Client: The target is a cupin type-2 domain-containing protein from Cyanobacteriota: MKKLSLILPLAILTFGSIAVKSQDTSPNTYTQSVTREVLANGYPTQDKKQILELVRYTIAPKTKLPIHIHPGMQIERVESGTLTYTVVDGEAKITKANGTEVILKKGKTIDITVGDALVEPGGMVHYGENKTNSPVILLSASLFDAKQPKSILINPQNK

The starting minibinder is: MSKKEELKELAKEIREAVKEEGKVAVLTELVNMAAFVANSRALDRAATKLAKGKSLSKEELEEVLKELSKFYAEQYGFDYDEVYEILKEIFE

Backbone model:
């Protein structure tokens, strides 16, 4: 394991797997593994302990996100590119762009692309990966406890 | 490895990344990853601003370095003040 991967979050590891010490990097090809842009948020009137956020995530090419859980529900739609999405434990509901619904079960992986959407219940163990050469853009709505971390990372070594 | 050795390795990796990619690129990486995990308005605002290609003000940078230091202290058990001094040295 590289020294950087021991100290930095897994997103840096994914960046390190793609760009760190890359023999083929271009000048200014700085690649963040995941970029988070908060577009809007609010506190529901009936439960101000929660926050509803609308976020744009950009996942760099050749990036594998860490295995994690969220403290609440997150709903996402693929705006650009193709995300390879894996459920490690629990289930996710995917609504394909054509309206077809799929339940992605424990241990299963699916590619979701432009117009596909998914529902991640809180506590489901999952991760996404961009195996492509283009950015993946997600529009994400989340309803989380306003005081808890947005993600709890699952250490790969503990699997 | 001791926490002191781990922090020295973190600092070395960040400095090497800055040398290879520049301060803005590396800061953006750290902010994005910390914002992915931590519940921090300052990190969220910085992540959003950097995603738009904008610079952080001196005050915003100071706030971000404090939040990153808190993130590393909470996630990896480093001493907050030691992390903060390292990040200031590199990014201010």
């Amino acid at each position: 394991m590289k020294k950087l991967s021991l100290i930095l979050p897994l997103a840096i590891l994914t960046f390190g797997s793609i760009a760190v010490k890359s023999q083929d990097t271009s000048p200014n090809t700085y690649t963040q593994s995941v970029t988070r842009e908060v577009l809007a948020n609010g506190y529901p009137t009936q439960d101000k302990k929660q926050i509803l956020e609308l976020v744009r995530y950009t996942i760099a090419p050749k990036t594998k996100l860490p295995i994690h859980i969220h403290p609440g529900m997150q709903i996402e739609r693929v705006e650009s590119g193709t995300l390879t999405y894996t459920v490690v434990d629990g289930e996710a509901k995917i609504t394909k762009a054509n309206g077809t619904e799929v339940i992605l079960k424990k241990g299963k992986t699916i590619d979701i692309t432009v117009g596909d959407a998914l529902v991640e219940p809180g506590g489901m163990v999952h991760y996404g990966e961009n195996k492509t050469n283009s950015p993946v853009i997600l529009l994400s709505a989340s309803l989380f406890d306003a005081k808890q971390p947005k993600s709890i990372l699952i250490n790969p070594q503990n699997k | 490895m001791s926490k002191k050795e781990e922090l020295k390795e973190l600092a070395k990796e960040i400095r090497e990344a800055v040398k290879e990619e520049g301060k803005v690129a590396v800061l953006t990486e750290l902010v994005n990853m910390a914002a992915f995990v931590a519940n921090s308005r300052a990190l969220d605002r910085a992540a959003t601003k950097l995603a738009k290609g904008k610079s952080l003000s001196k005050e915003e940078l100071e706030e971000v370095l404090k939040e990153l230091s808190k993130f590393y202290a909470e996630q990896y058990g480093f001493d907050y003040d030691e992390v903060y001094e390292i990040l200031k040295e590199i990014f201010e």

Consultant: All structures and binding effects here are computed, not measured.

Client: Would L10H/E29G/F36M be preferred over the starting design for engaging the target?

Consultant: No, neither is predicted to bind better, so the start remains the baseline. Binder positions 10 and 29 let go of target Ile7 and Gln32. In helix 2, Met36 keeps the backbone hydrogen bond to target Ser151 but trades His68 and Leu153 for Tyr57. A new bond from binder Asn32 to the target's Arg36 backbone may offset the losses.

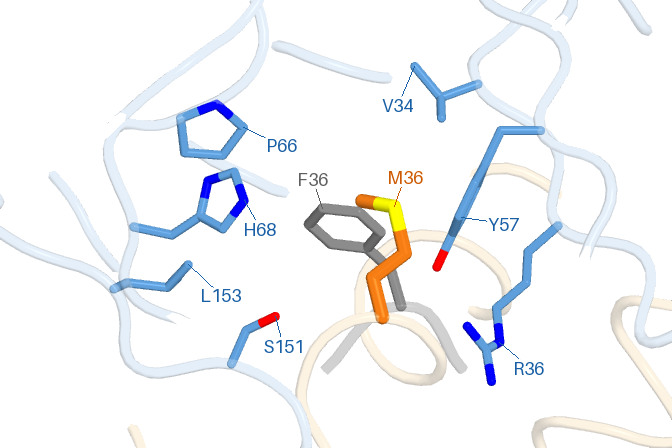
F36M, with the old side chain gray, the new one orange, and target residues including Val34, Tyr57 and His68 blue. In every panel, a dashed line is a polar contact in that particular model; the text follows the consensus of the predictions, so the two can differ.

Client: Does N39D/T48I/K52L make the binder stick better?

Consultant: No, predicted binding is far worse, and no reliable pose emerges. In the baseline, the binder's loop residue Asn39 hydrogen-bonds to the target's Ala146 backbone, while Thr48 rests against target Glu37 and Lys52 grazes it. Adding a negative charge to the loop and hydrophobic groups beside a carboxylate could each hurt.

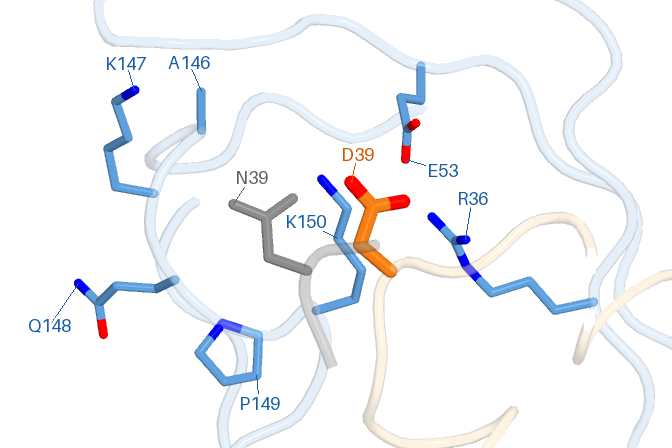
N39D beside target Ala146, Lys147 and Gln148.

Client: Should I prioritize E6L when choosing which binders to make?

Consultant: Yes, predicted binding rises, making this the new baseline. Glu6 in the binder's first helix had no lasting contact, whereas Leu6 settles against target Ile7, a natural hydrophobic partner. The binder also shifts: its Glu29 and Asn32 bond to the target backbone, and its Phe36 reaches target Tyr57.

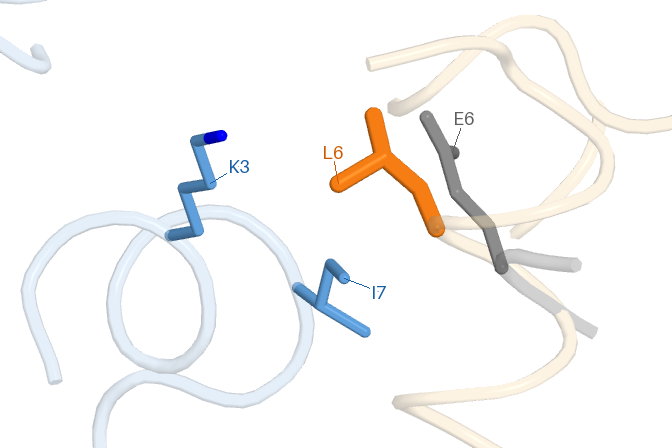
E6L with target Lys3 and Ile7.

Client: True or false: E13A/E21K/Q75N would cost the binder some binding.

Consultant: True, a loss is predicted, so the baseline stands. None of the replaced residues held the target steadily. Now Ala13 and Asn75 only brush target Ile18 and Leu8, and Lys21 finds no stable partner. The cost may come from a shift that separates binder Thr28 from target Gln32 and breaks binder Glu29's bonds to target Ser33.

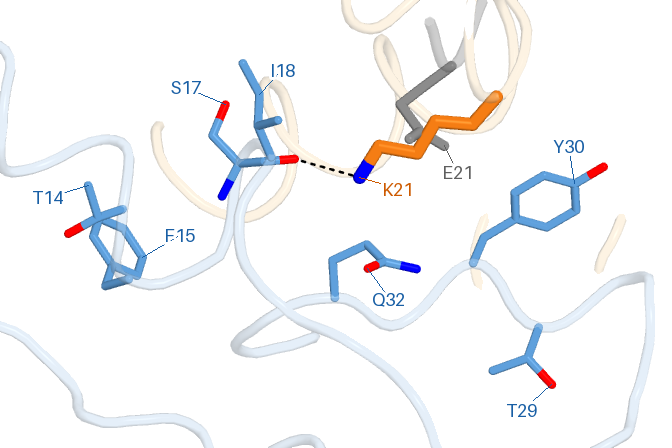
E21K near target Phe15, Ile18 and Gln32.

Client: What's the binding outcome of E13K/E29S/Y76F?

Consultant: A predicted reduction, so these swaps are dropped. Binder Glu29 hydrogen-bonded to target Ser33, but the shorter Ser29 merely skims Thr31 and Gln32. Binder Lys13 and Phe76 make no steady contact, and Phe36 slips off target Tyr57 and His70. Helix 2 seems to loosen, though no single swap can be blamed.

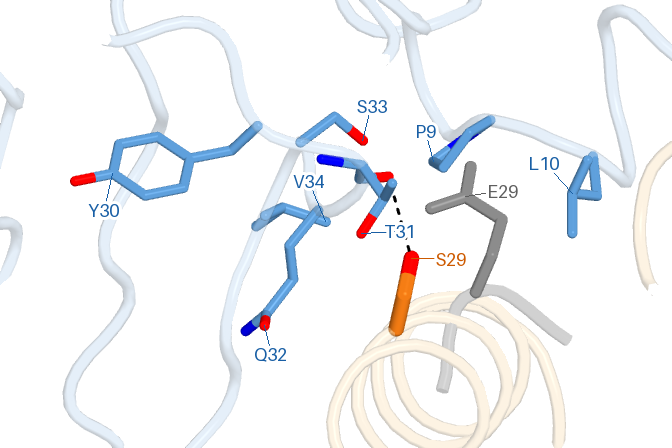
E29S beside target Thr31, Gln32 and Ser33.

Client: Consider E21K/N32A/K52R. Does it raise, lower or preserve binding?

Consultant: It raises predicted binding, and all three swaps join the baseline. In helix 3, Arg52 forms a salt bridge with target Glu37, which lysine hardly reached. Binder Ala32 gives up a hydrogen bond but still fits against target Val34 and Thr35, while Lys21 lightly touches target Ser22 and Thr31. The salt bridge plausibly helps, but this step cannot divide the credit.

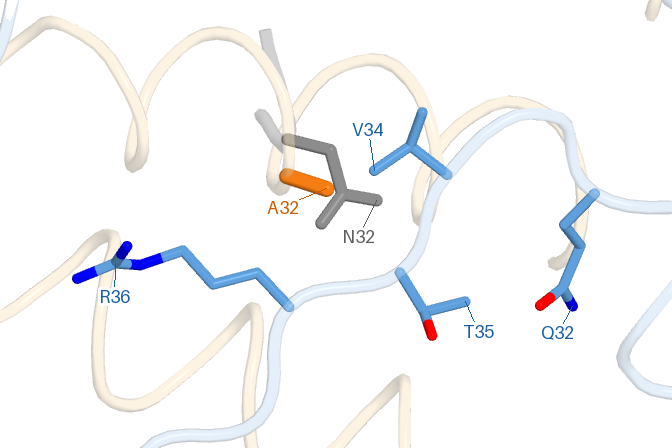
N32A against target Val34, Thr35 and Arg36.

Client: Would K21E be preferred over that baseline?

Consultant: No, the baseline is expected to bind better, so Lys21 stays. This reversal isolates binder position 21 and favors lysine here, although it earlier belonged to a losing combination. The contacts explain little: lysine grazes target Ser22 and Thr31, and glutamate still grazes Thr31.

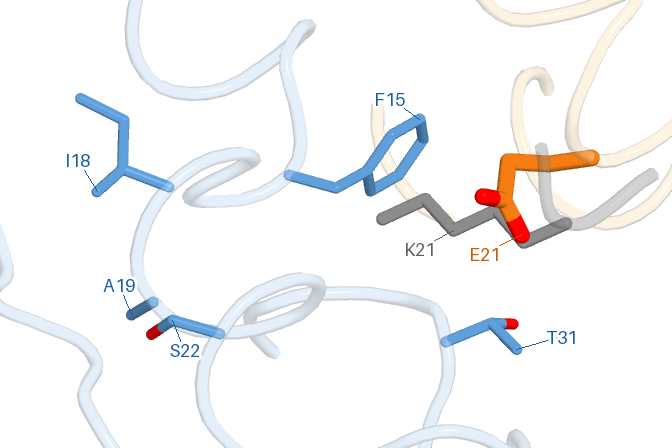
K21E near target Ser22 and Thr31.

Client: Does N39E/T48Q/R52K give a better grip on the target?

Consultant: No, computed binding falls sharply, leaving no trustworthy pose. The swaps replace binder Asn39, bonded to the target backbone at Ala146 and Lys147; Thr48, bonded to that of Val38; and Arg52, paired with target Glu37. Earlier baselines tolerated Lys52, so I suspect the acidic loop residue or the loss of Thr48, both shared with N39D/T48I/K52L.

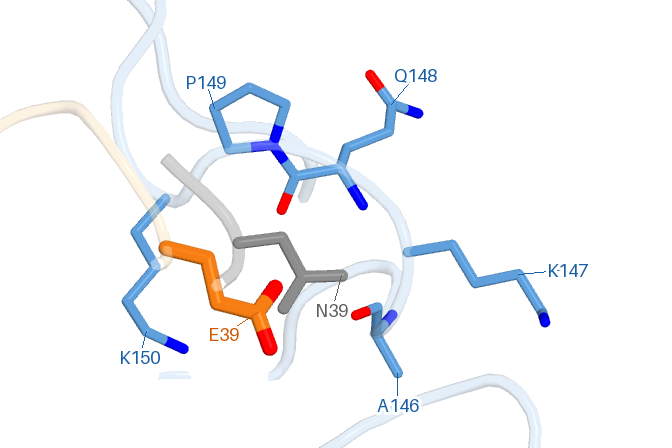
N39E alongside the target loop from Ala146 to Lys150.

Client: Should E29S/A47S/Q75N be a priority to make?

Consultant: Yes, modelled binding improves, and this becomes the baseline. Binder Ala47 scarcely met target Arg36, but serine adds a hydroxyl and bonds to that residue's backbone. Binder Ser29 retains a bond to the target's Ser33 backbone, and Asn75 brushes target Pro156. E29S and Q75N each appeared in losing combinations, so A47S is the likeliest contributor, though it is not isolated.

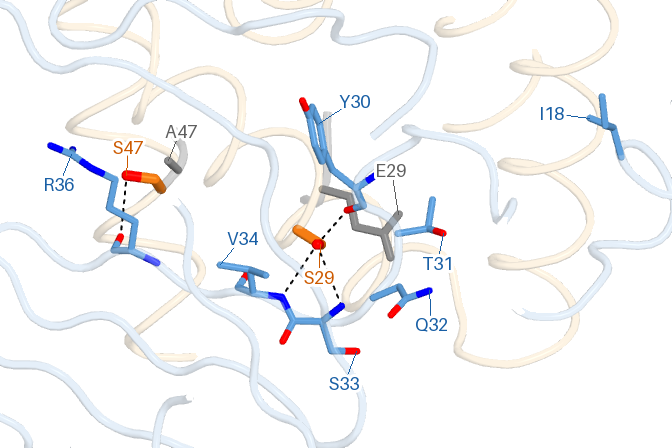
E29S and A47S with target Ser33, Val34 and Arg36.

Client: True or false: E13A/T28N/Y76F would sacrifice some binding.

Consultant: True, predicted binding drops, and the baseline holds. Binder Ala13 gains target Leu10, and position 28 moves from target Thr35 to a hydrogen bond with Gln32. Binder Tyr76 held target Pro156 and Gln157, whereas Phe76 lies against Leu13. Binder Met33 also loses target Pro66. The new contacts near the target's N-terminus apparently fail to repay those losses.

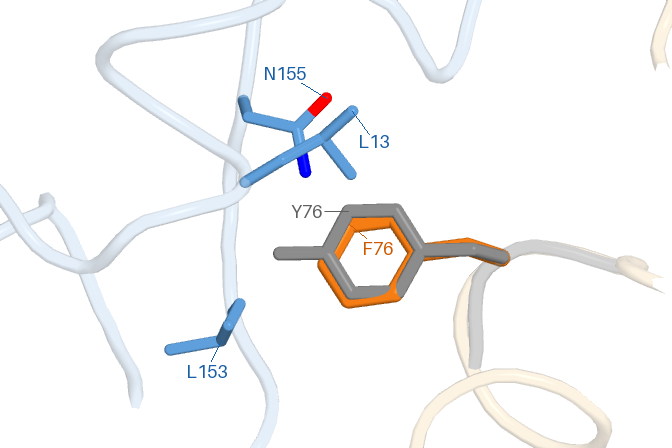
Y76F with target Leu13, Leu153 and Asn155, the old binder laid onto the new pose.

Client: What does R41Y do to binding?

Consultant: No meaningful shift is predicted, so Arg41 stays. Neither side chain holds the target steadily from this spot in helix 3. Binder Ala35 and Ala38 regain backbone bonds to target Lys150, without evident benefit.

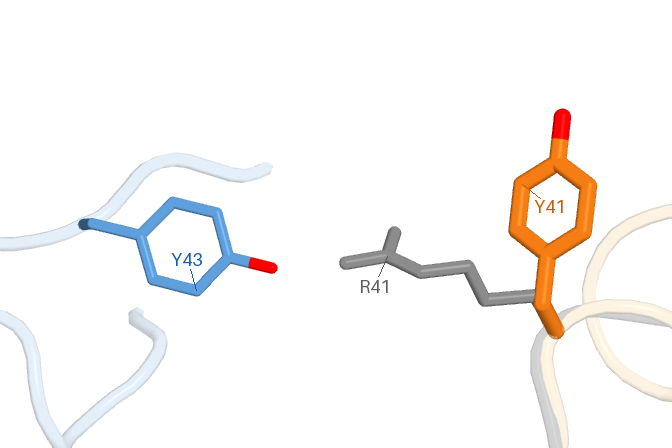
R41Y with target Tyr43.

Client: Consider S29A. Is binding raised, lowered or preserved?

Consultant: Preserved, by prediction, and the baseline keeps serine. Without the hydroxyl, binder position 29 loses its bond to the target's Ser33 backbone and leans on Thr31 instead. That bond therefore looks replaceable.

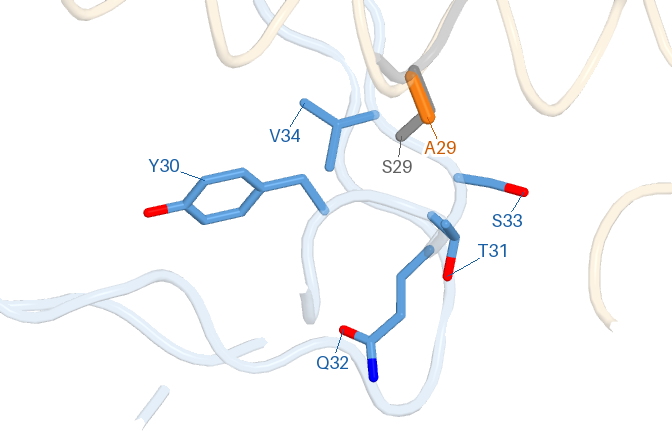
S29A beside target Thr31 and Ser33.

Client: Would A38M be preferred over the baseline?

Consultant: No, the two are expected to bind about equally, so Ala38 remains. In this binder loop, alanine and methionine alike only skim target Lys150, suggesting that the longer side chain finds nothing to fill.

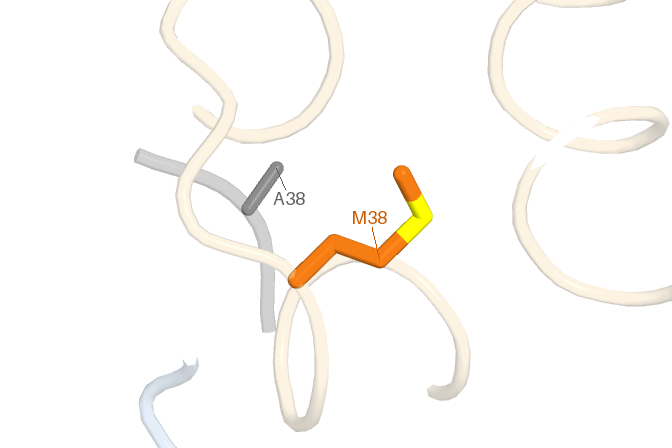
A38M, with no target residue close enough to draw.

Client: Does N39M help the binder stick?

Consultant: No, predicted binding stays roughly where it was, and Asn39 is kept. Its hydrogen bonds to the target backbone at Ala146 and Gln148 give way to methionine packing against Ile51, Ala146 and Lys150. Asparagine thus seems dispensable, which points the earlier collapses toward negative charge here or the accompanying swaps.

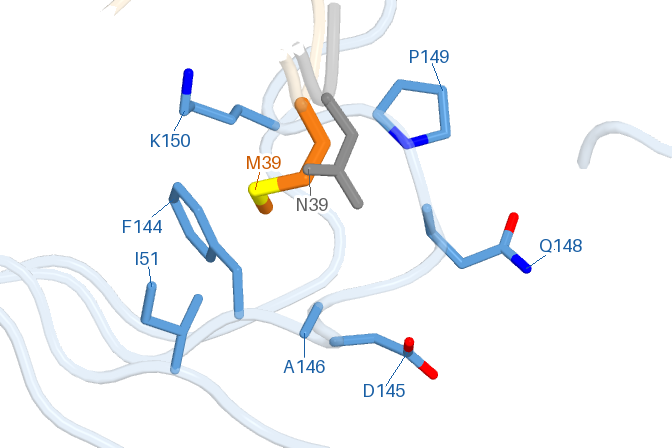
N39M among target Ile51, Ala146 and Lys150.

Client: Should I prioritize Y76Q?

Consultant: There is no particular reason to; computed binding is essentially unchanged, and Tyr76 stays. From helix 4, tyrosine engaged target Pro156 and Gln157. Glutamine instead meets target Leu8 and bonds to the target's Asn28 backbone, apparently an even trade.

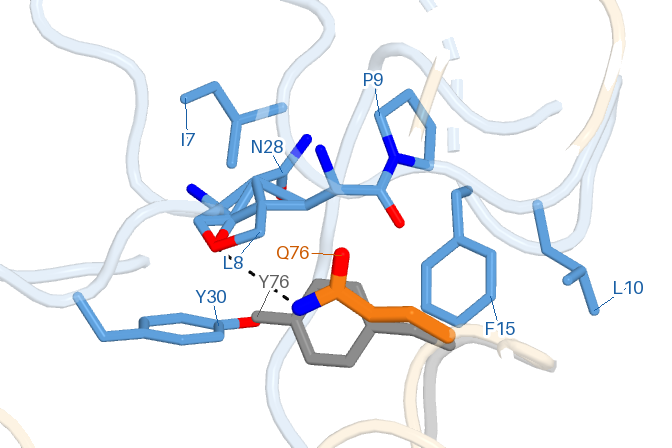
Y76Q near target Leu8 and Asn28.

Client: True or false: K21H/A35Y/Y76S would weaken binding.

Consultant: True, the predicted loss is large, and no dependable pose remains. Binder Ala35 sat just beside target Arg36 and Lys150, where tyrosine may be too bulky. The binder also gives up the favored Lys21 and the ring that rested on target Pro156, so the cause is unresolved.

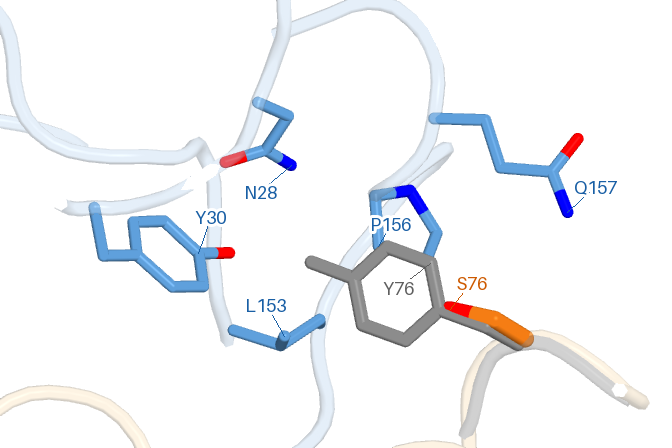
Y76S laid onto the earlier design's pose, with target Leu153, Pro156 and Gln157.

Client: Which design comes out best overall?

Consultant: The one carrying E6L/E21K/E29S/N32A/A47S/K52R/Q75N. It has a confidently modelled interface and is predicted to bind far better than the start: MSKKELLKELAKEIREAVKEKGKVAVLTSLVAMAAFVANSRALDRASTKLARGKSLSKEELEEVLKELSKFYAENYGFDYDEVYEILKEIFE

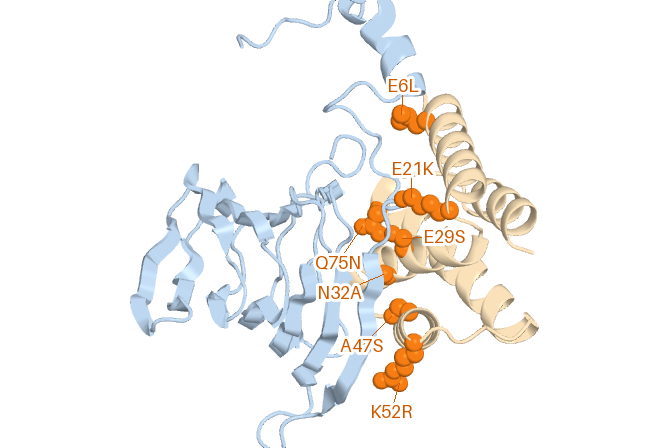
The whole final complex, with the target pale blue, the binder pale orange and side chains that differ from the start as orange spheres.

Client: What does this target want from a binder?

Consultant: The predictions favor an interface carried by binder helices 2 and 3. In helix 2, small Ala32 lies on the target strand from Val34 to Arg36, and hydrophobic Met33 meets target Val34 and Pro66. Aromatic Phe36 sits among target Tyr57, His68 and His70, though methionine was tolerated in one combination. Binder Val37 pairs backbones with target Lys150.

Helix 3 supplies polar partners: acidic Asp44, never varied, for target Arg36 and Lys150; small hydroxyl-bearing Ser47 and Thr48 for the target strand's backbone; and basic Arg52 for target Glu37.

Single swaps favor leucine at binder position 6 and lysine at 21 over glutamate, while positions 29, 38, 39, 41 and 76 each accept an alternative without predicted gain. The predictions argue most strongly against an acid at 39 combined with replacing Thr48 and changing position 52, and against tyrosine at 35 combined with losing Lys21 and Tyr76.